The target is spore coat protein F (or a similar spore coat protein) from Heliophilum fasciatum.

Target sequence: MMLTLAPHETLELHELLRSEVLTAKKLKATIPMIQDPDLKTATTNCLNARMRKINDIQQFCQSTGMLQ

Starting nanobody, numbered sequentially along the chain: EVQLVESGGGLVQPGGSLRLSCAASGRTSSINSYGWFRQAPGKGRELVASILTVGDIEYYPDSVEGRFTISRDNAKRMVYLQMNSLRAEDTAVYYCAANGRGGSGDEYNYWGQGTQVTVSS

All structures and effects here come from a prediction model rather than from measurement, and real binding may differ.

In the nanobody's CDR3, G100 hydrogen-bonds through its backbone to Q59 on a target helix. What does G100D do?

Result: The mutant is predicted to bind far worse, and the model cannot place it reliably. Glycine may give the loop a closeness or a bend that a side chain prevents.

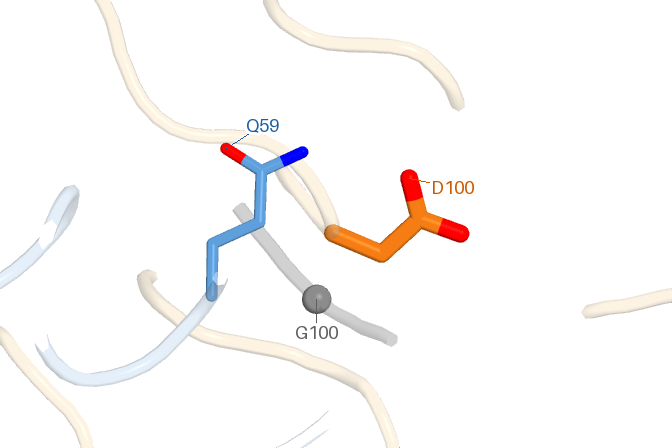
G100D beside target Q59, with the old side chain in gray, the new one in orange and target residues in blue. These views use one predicted model apiece and draw its polar contacts as dashes; some don't hold up in repeat predictions, and the text doesn't count them.

Next door, binder N99 lies against target N55 and Q59 and hydrogen-bonds to Q59. How does the shorter side chain of N99S fare?

Result: The predicted effect is strongly negative. Serine hydrogen-bonds to both residues but no longer packs against them. Binder N32 and I57 pick up contacts, while S33, E58 and G100 lose their hydrogen bonds to the target. Asparagine's fit probably matters more than hydrogen bonding alone.

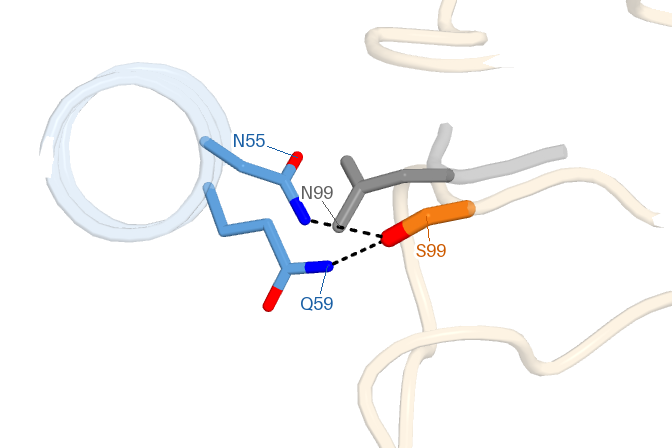
N99S with target N55 and Q59.

N99Q keeps the amide that meets target N55 and Q59 but lengthens the side chain by one carbon. How does it compare with the parent?

Result: It comes out far behind in the prediction, with no dependable binding pose. Since shorter and longer residues both lose, this position seems to need asparagine's particular reach.

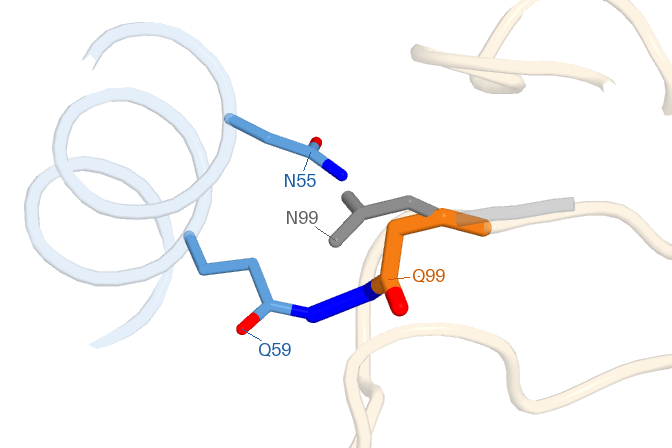
N99Q with target N55 and Q59.

In CDR2, binder L52 touches target M51 and I54, and binder I57 touches target A24, K25 and K28. In CDR3, E107 forms a salt bridge with target R52. What follows from L52I, I57L and E107D together?

Result: A much weaker binder is expected, and its position on the target is uncertain. The mutations preserve chemical character but alter branching or length, which may spoil a close fit. None can be blamed individually.

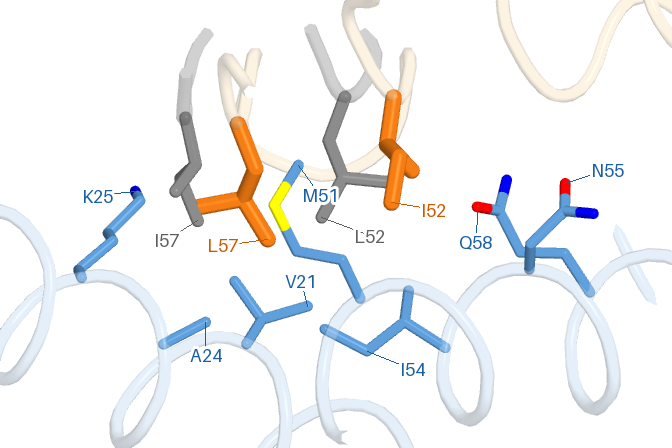
L52I and I57L near target V21, A24, K25, M51, I54, N55 and Q58.

N32 in CDR1 rests on target Q58 and hydrogen-bonds to target Q62, while binder N99 meets target N55 and Q59. What happens with N32R plus N99G?

Result: Predicted binding is far worse, and no convincing complex forms in the model. Given the other mutations at 99, losing that asparagine could be enough, so the arginine's share is unknown.

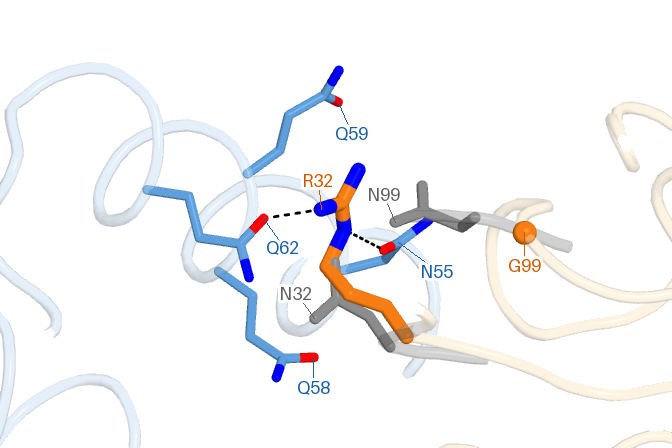
N32R and N99G with target N55, Q58, Q59 and Q62.

The backbone of S30 in CDR1 hydrogen-bonds to target Q62, and V54 in CDR2 touches target V21. What is the effect of adding a methyl group to each, with S30T and V54I?

Result: The mutant is predicted to bind better and becomes the parent. T30 keeps the backbone bond, and binder I54 reaches target L17 as well as V21. Binder D106 also gains a salt bridge with target R52. Wider hydrophobic contact is a plausible reason, though neither mutation is tested alone.

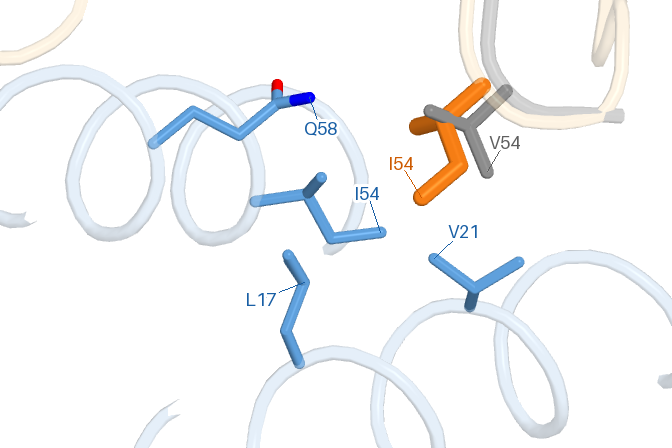
V54I among target L17, V21, I54 and Q58.

Binder N32 contacts target Q58 and Q62, G100 bonds to target Q59, and D106 pairs with target R52. Where do N32S, G100N and D106W leave the design?

Result: It falls far behind in the prediction and lacks a trustworthy pose. The loss is consistent with a need for glycine at 100, but the shortened residue at 32 or the removed charge at 106 could contribute.

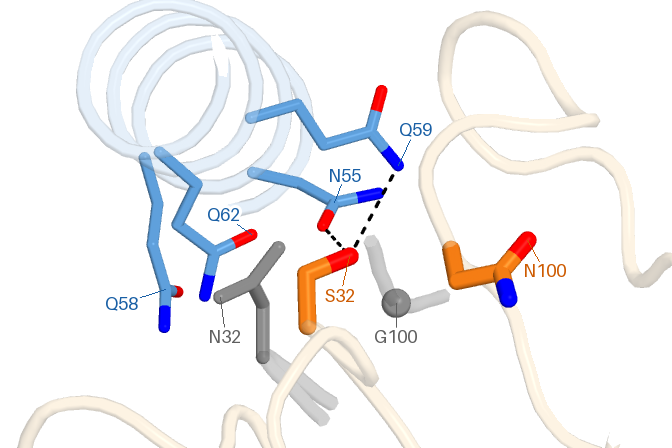
N32S and G100N with target N55, Q58, Q59 and Q62.

Binder T30 bonds to target Q62 through its backbone, and G105 in CDR3 only grazes target N55, D56 and Q59. What do T30R and G105R do?

Result: The predicted effect is negative and large. R30 keeps the backbone bond and R105 lies against target D56, but binder I54 leaves target L17, E58 loses its backbone bond to target K28, and R101 stops packing against target Q62. The added bulk may shift the nanobody, though which arginine matters is unresolved.

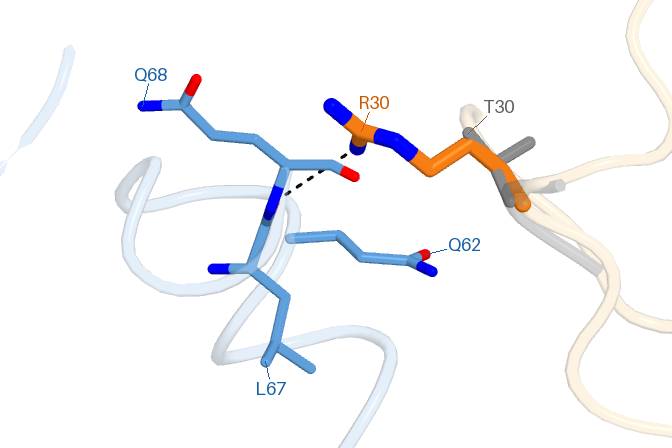
T30R near target Q62, L67 and Q68.

In the current parent, binder I57 sits against A24 and K25 on a target helix. What does trimming it with I57V do?

Result: Predicted binding is about the same, and the parent stays. Valine touches target A24, K25 and K28, while binder E58 loses its backbone bond to K28 and D106 packs less against target R52. A smaller branched residue apparently covers this surface adequately.

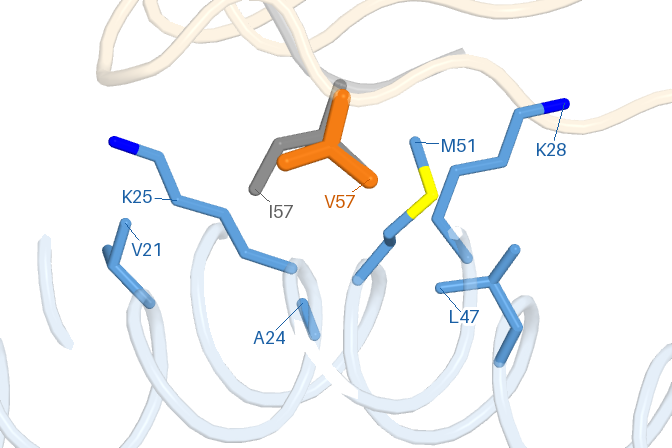
I57V among target V21, A24, K25, K28, L47 and M51.

The hydroxyl-bearing S33 in CDR1 hydrogen-bonds to target N55. How does S33D fare?

Result: The mutant is expected to be a far weaker binder, and the model finds no secure placement. Aspartate is larger and charged, and may be costly to bury beside a neutral amide.

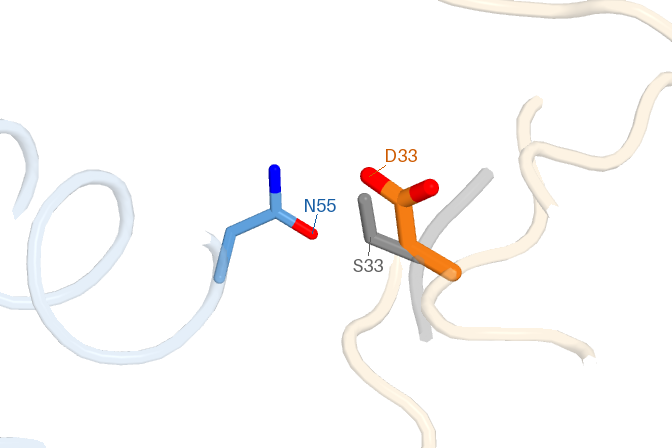
S33D with target N55.

Binder G105 makes only glancing contact with target N55, D56 and Q59. What is the effect of G105D on its own?

Result: It is predicted to bind much worse. D105 makes no lasting target contact, and binder E58 trades its backbone bond to target K28 for a salt bridge. Repulsion from target D56 is possible, but the mutant carrying arginine here also loses, so a need for glycine's small size or flexibility fits both better.

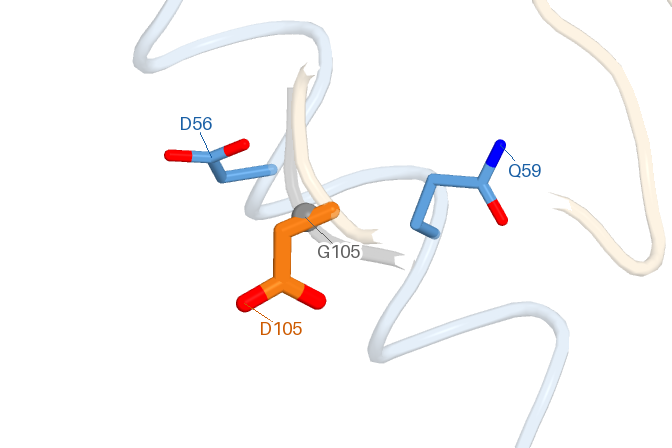
G105D near target D56 and Q59.

Binder I57 rests on target A24 and K25, and S104 in CDR3 just brushes target Q59. What comes of I57W with S104Q?

Result: The pair comes out far behind in the prediction, without a reliable pose. Tryptophan may be too large to lie against the helix at 57, although the glutamine's effect cannot be separated.

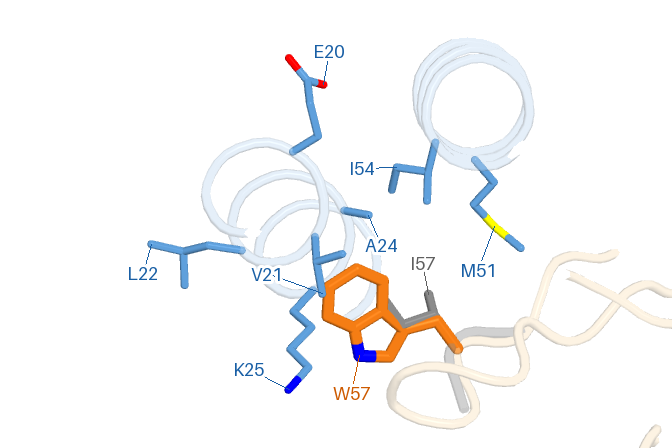
I57W, laid onto the parent's pose, near target E20, V21, L22, A24, K25, M51 and I54.

G55 in CDR2 is scarcely in contact with target K25. R101 in CDR3 lies against target Q62 and hydrogen-bonds to its backbone. What do G55E and R101L do?

Result: The predicted effect is negative. Binder E55 touches target V21 and forms a salt bridge with K25. L101 still touches Q62 but cannot make arginine's side-chain hydrogen bond. Binder N99 also loses its bond to target Q59, and D106 its packing against target R52. The new salt bridge seems not to repay these losses.

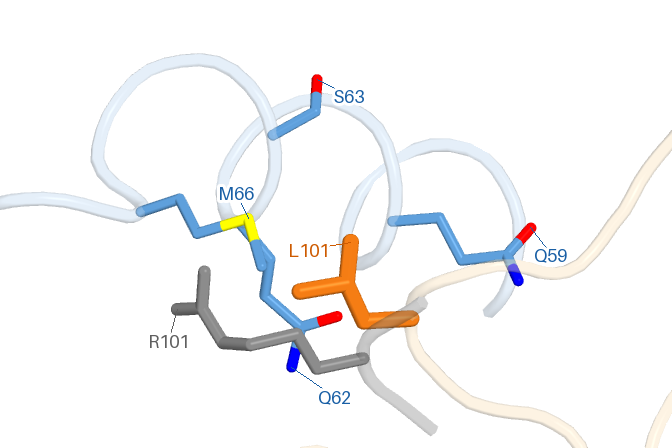
R101L with target Q59, Q62, S63 and M66.

Y59 in CDR2 covers target T44, N48 and M51. Binder G100 bonds to target Q59, and G105 skims target N55, D56 and Q59. How does a mutant with Y59W, G100N and G105K compare?

Result: A much weaker binder is expected, and the model cannot settle on a complex. Both glycines are sensitive in other mutants, so this says little about tryptophan at 59.

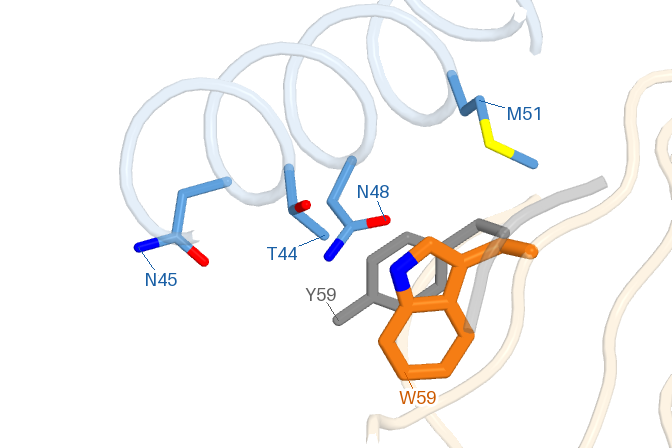
Y59W with target T44, N45, N48 and M51.

Binder E107 pairs with target R52 in the starting design but has no consistent target contact in the current parent. What does E107W do?

Result: The mutant comes out ahead in the prediction and becomes the parent. W107 spreads over target N48, M51, R52 and N55 and hydrogen-bonds to N55. Binder L52, I54 and D106 give up packing against target M51, L17 and R52, respectively. The broad ring probably more than compensates by covering the helix face while offering a polar NH group.

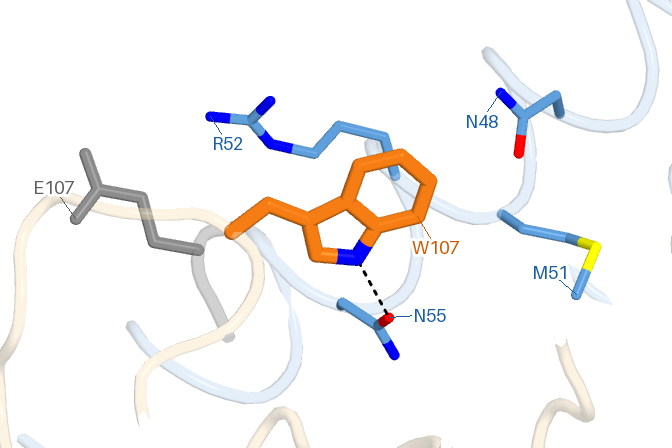
E107W with target N48, M51, R52 and N55.

G103 in CDR3 has only a faint contact with target Q59. What is the effect of G103T?

Result: The mutant is predicted to bind far worse. T103 has no stable target contact. Binder L52 and I57 gain contact with target M51, but I57 and E58 lose contacts with target K28, and W107 leaves target N48. A branched side chain may reshape the loop and shift the whole nanobody.

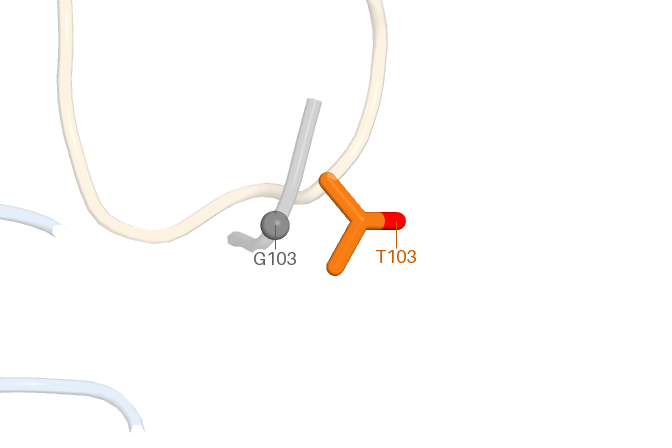
G103T, with no target residue close enough to be drawn.

Binder T53 in CDR2 and Y108 in CDR3 make no steady contact with the target, while I57 touches target A24, K25 and K28. What happens with T53L, I57V and Y108F?

Result: The mutant is expected to be a stronger binder, and all three mutations are kept. V57 holds the same contacts, L53 and F108 remain off the interface, and binder N99 loses its hydrogen bond to target Q59. These contacts do not explain the gain. I57V alone is neutral in an earlier parent, so the other mutations might help by shaping the loops.

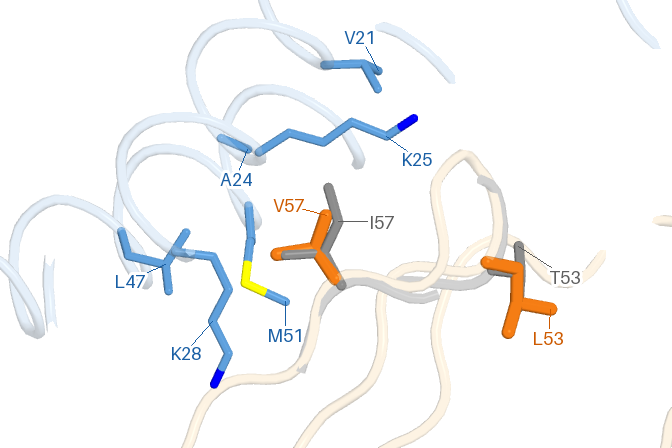
T53L and I57V, with target V21, A24, K25, K28, L47 and M51.

This mutant is the best design overall. It carries S30T, T53L, V54I, I57V, E107W and Y108F, has a confidently modelled interface, and is predicted to bind far better than the start.

Final nanobody: EVQLVESGGGLVQPGGSLRLSCAASGRTSTINSYGWFRQAPGKGRELVASILLIGDVEYYPDSVEGRFTISRDNAKRMVYLQMNSLRAEDTAVYYCAANGRGGSGDWFNYWGQGTQVTVSS

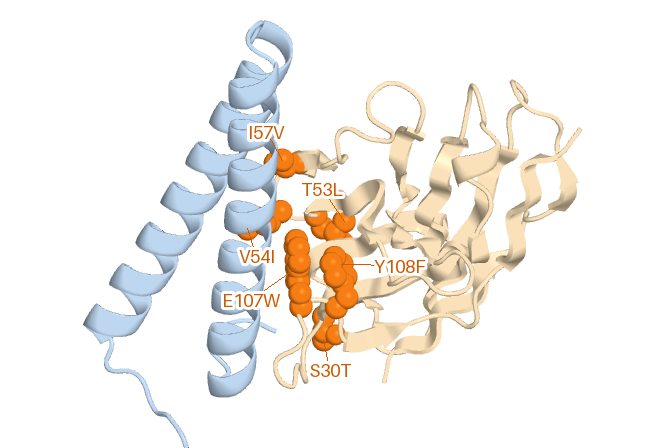
The final complex, with the target in pale blue, the binder in pale orange and side chains that differ from the start as orange spheres.

Against this target, the predictions favor compact hydrophobic side chains in CDR2: isoleucine at 54 on target V21, valine or isoleucine at 57 on target A24, K25 and K28, and leucine at 52 on target I54. Aromatic residues suit the helix face around target N48 and M51, with tyrosine at 59 and tryptophan at 107, the clearest single improvement. Binder E58 adds a backbone bond to target K28, and framework D62 bonds to target T41.

Target N55, Q58, Q59 and Q62 appear to want closely fitted polar partners. The predictions favor serine at binder position 33 and asparagine at 99, and the best design also retains N32, R101 and the backbone bond from T30. Glycine is favored at 100, 103 and 105, and in the final model the backbones of G100 and G105 bond to target Q59 and R52. The changes to avoid, by these predictions, are adding side chains to those glycines, resizing N99, placing an acid at 33, and giving up existing hydrogen bonds and packing for a new salt bridge.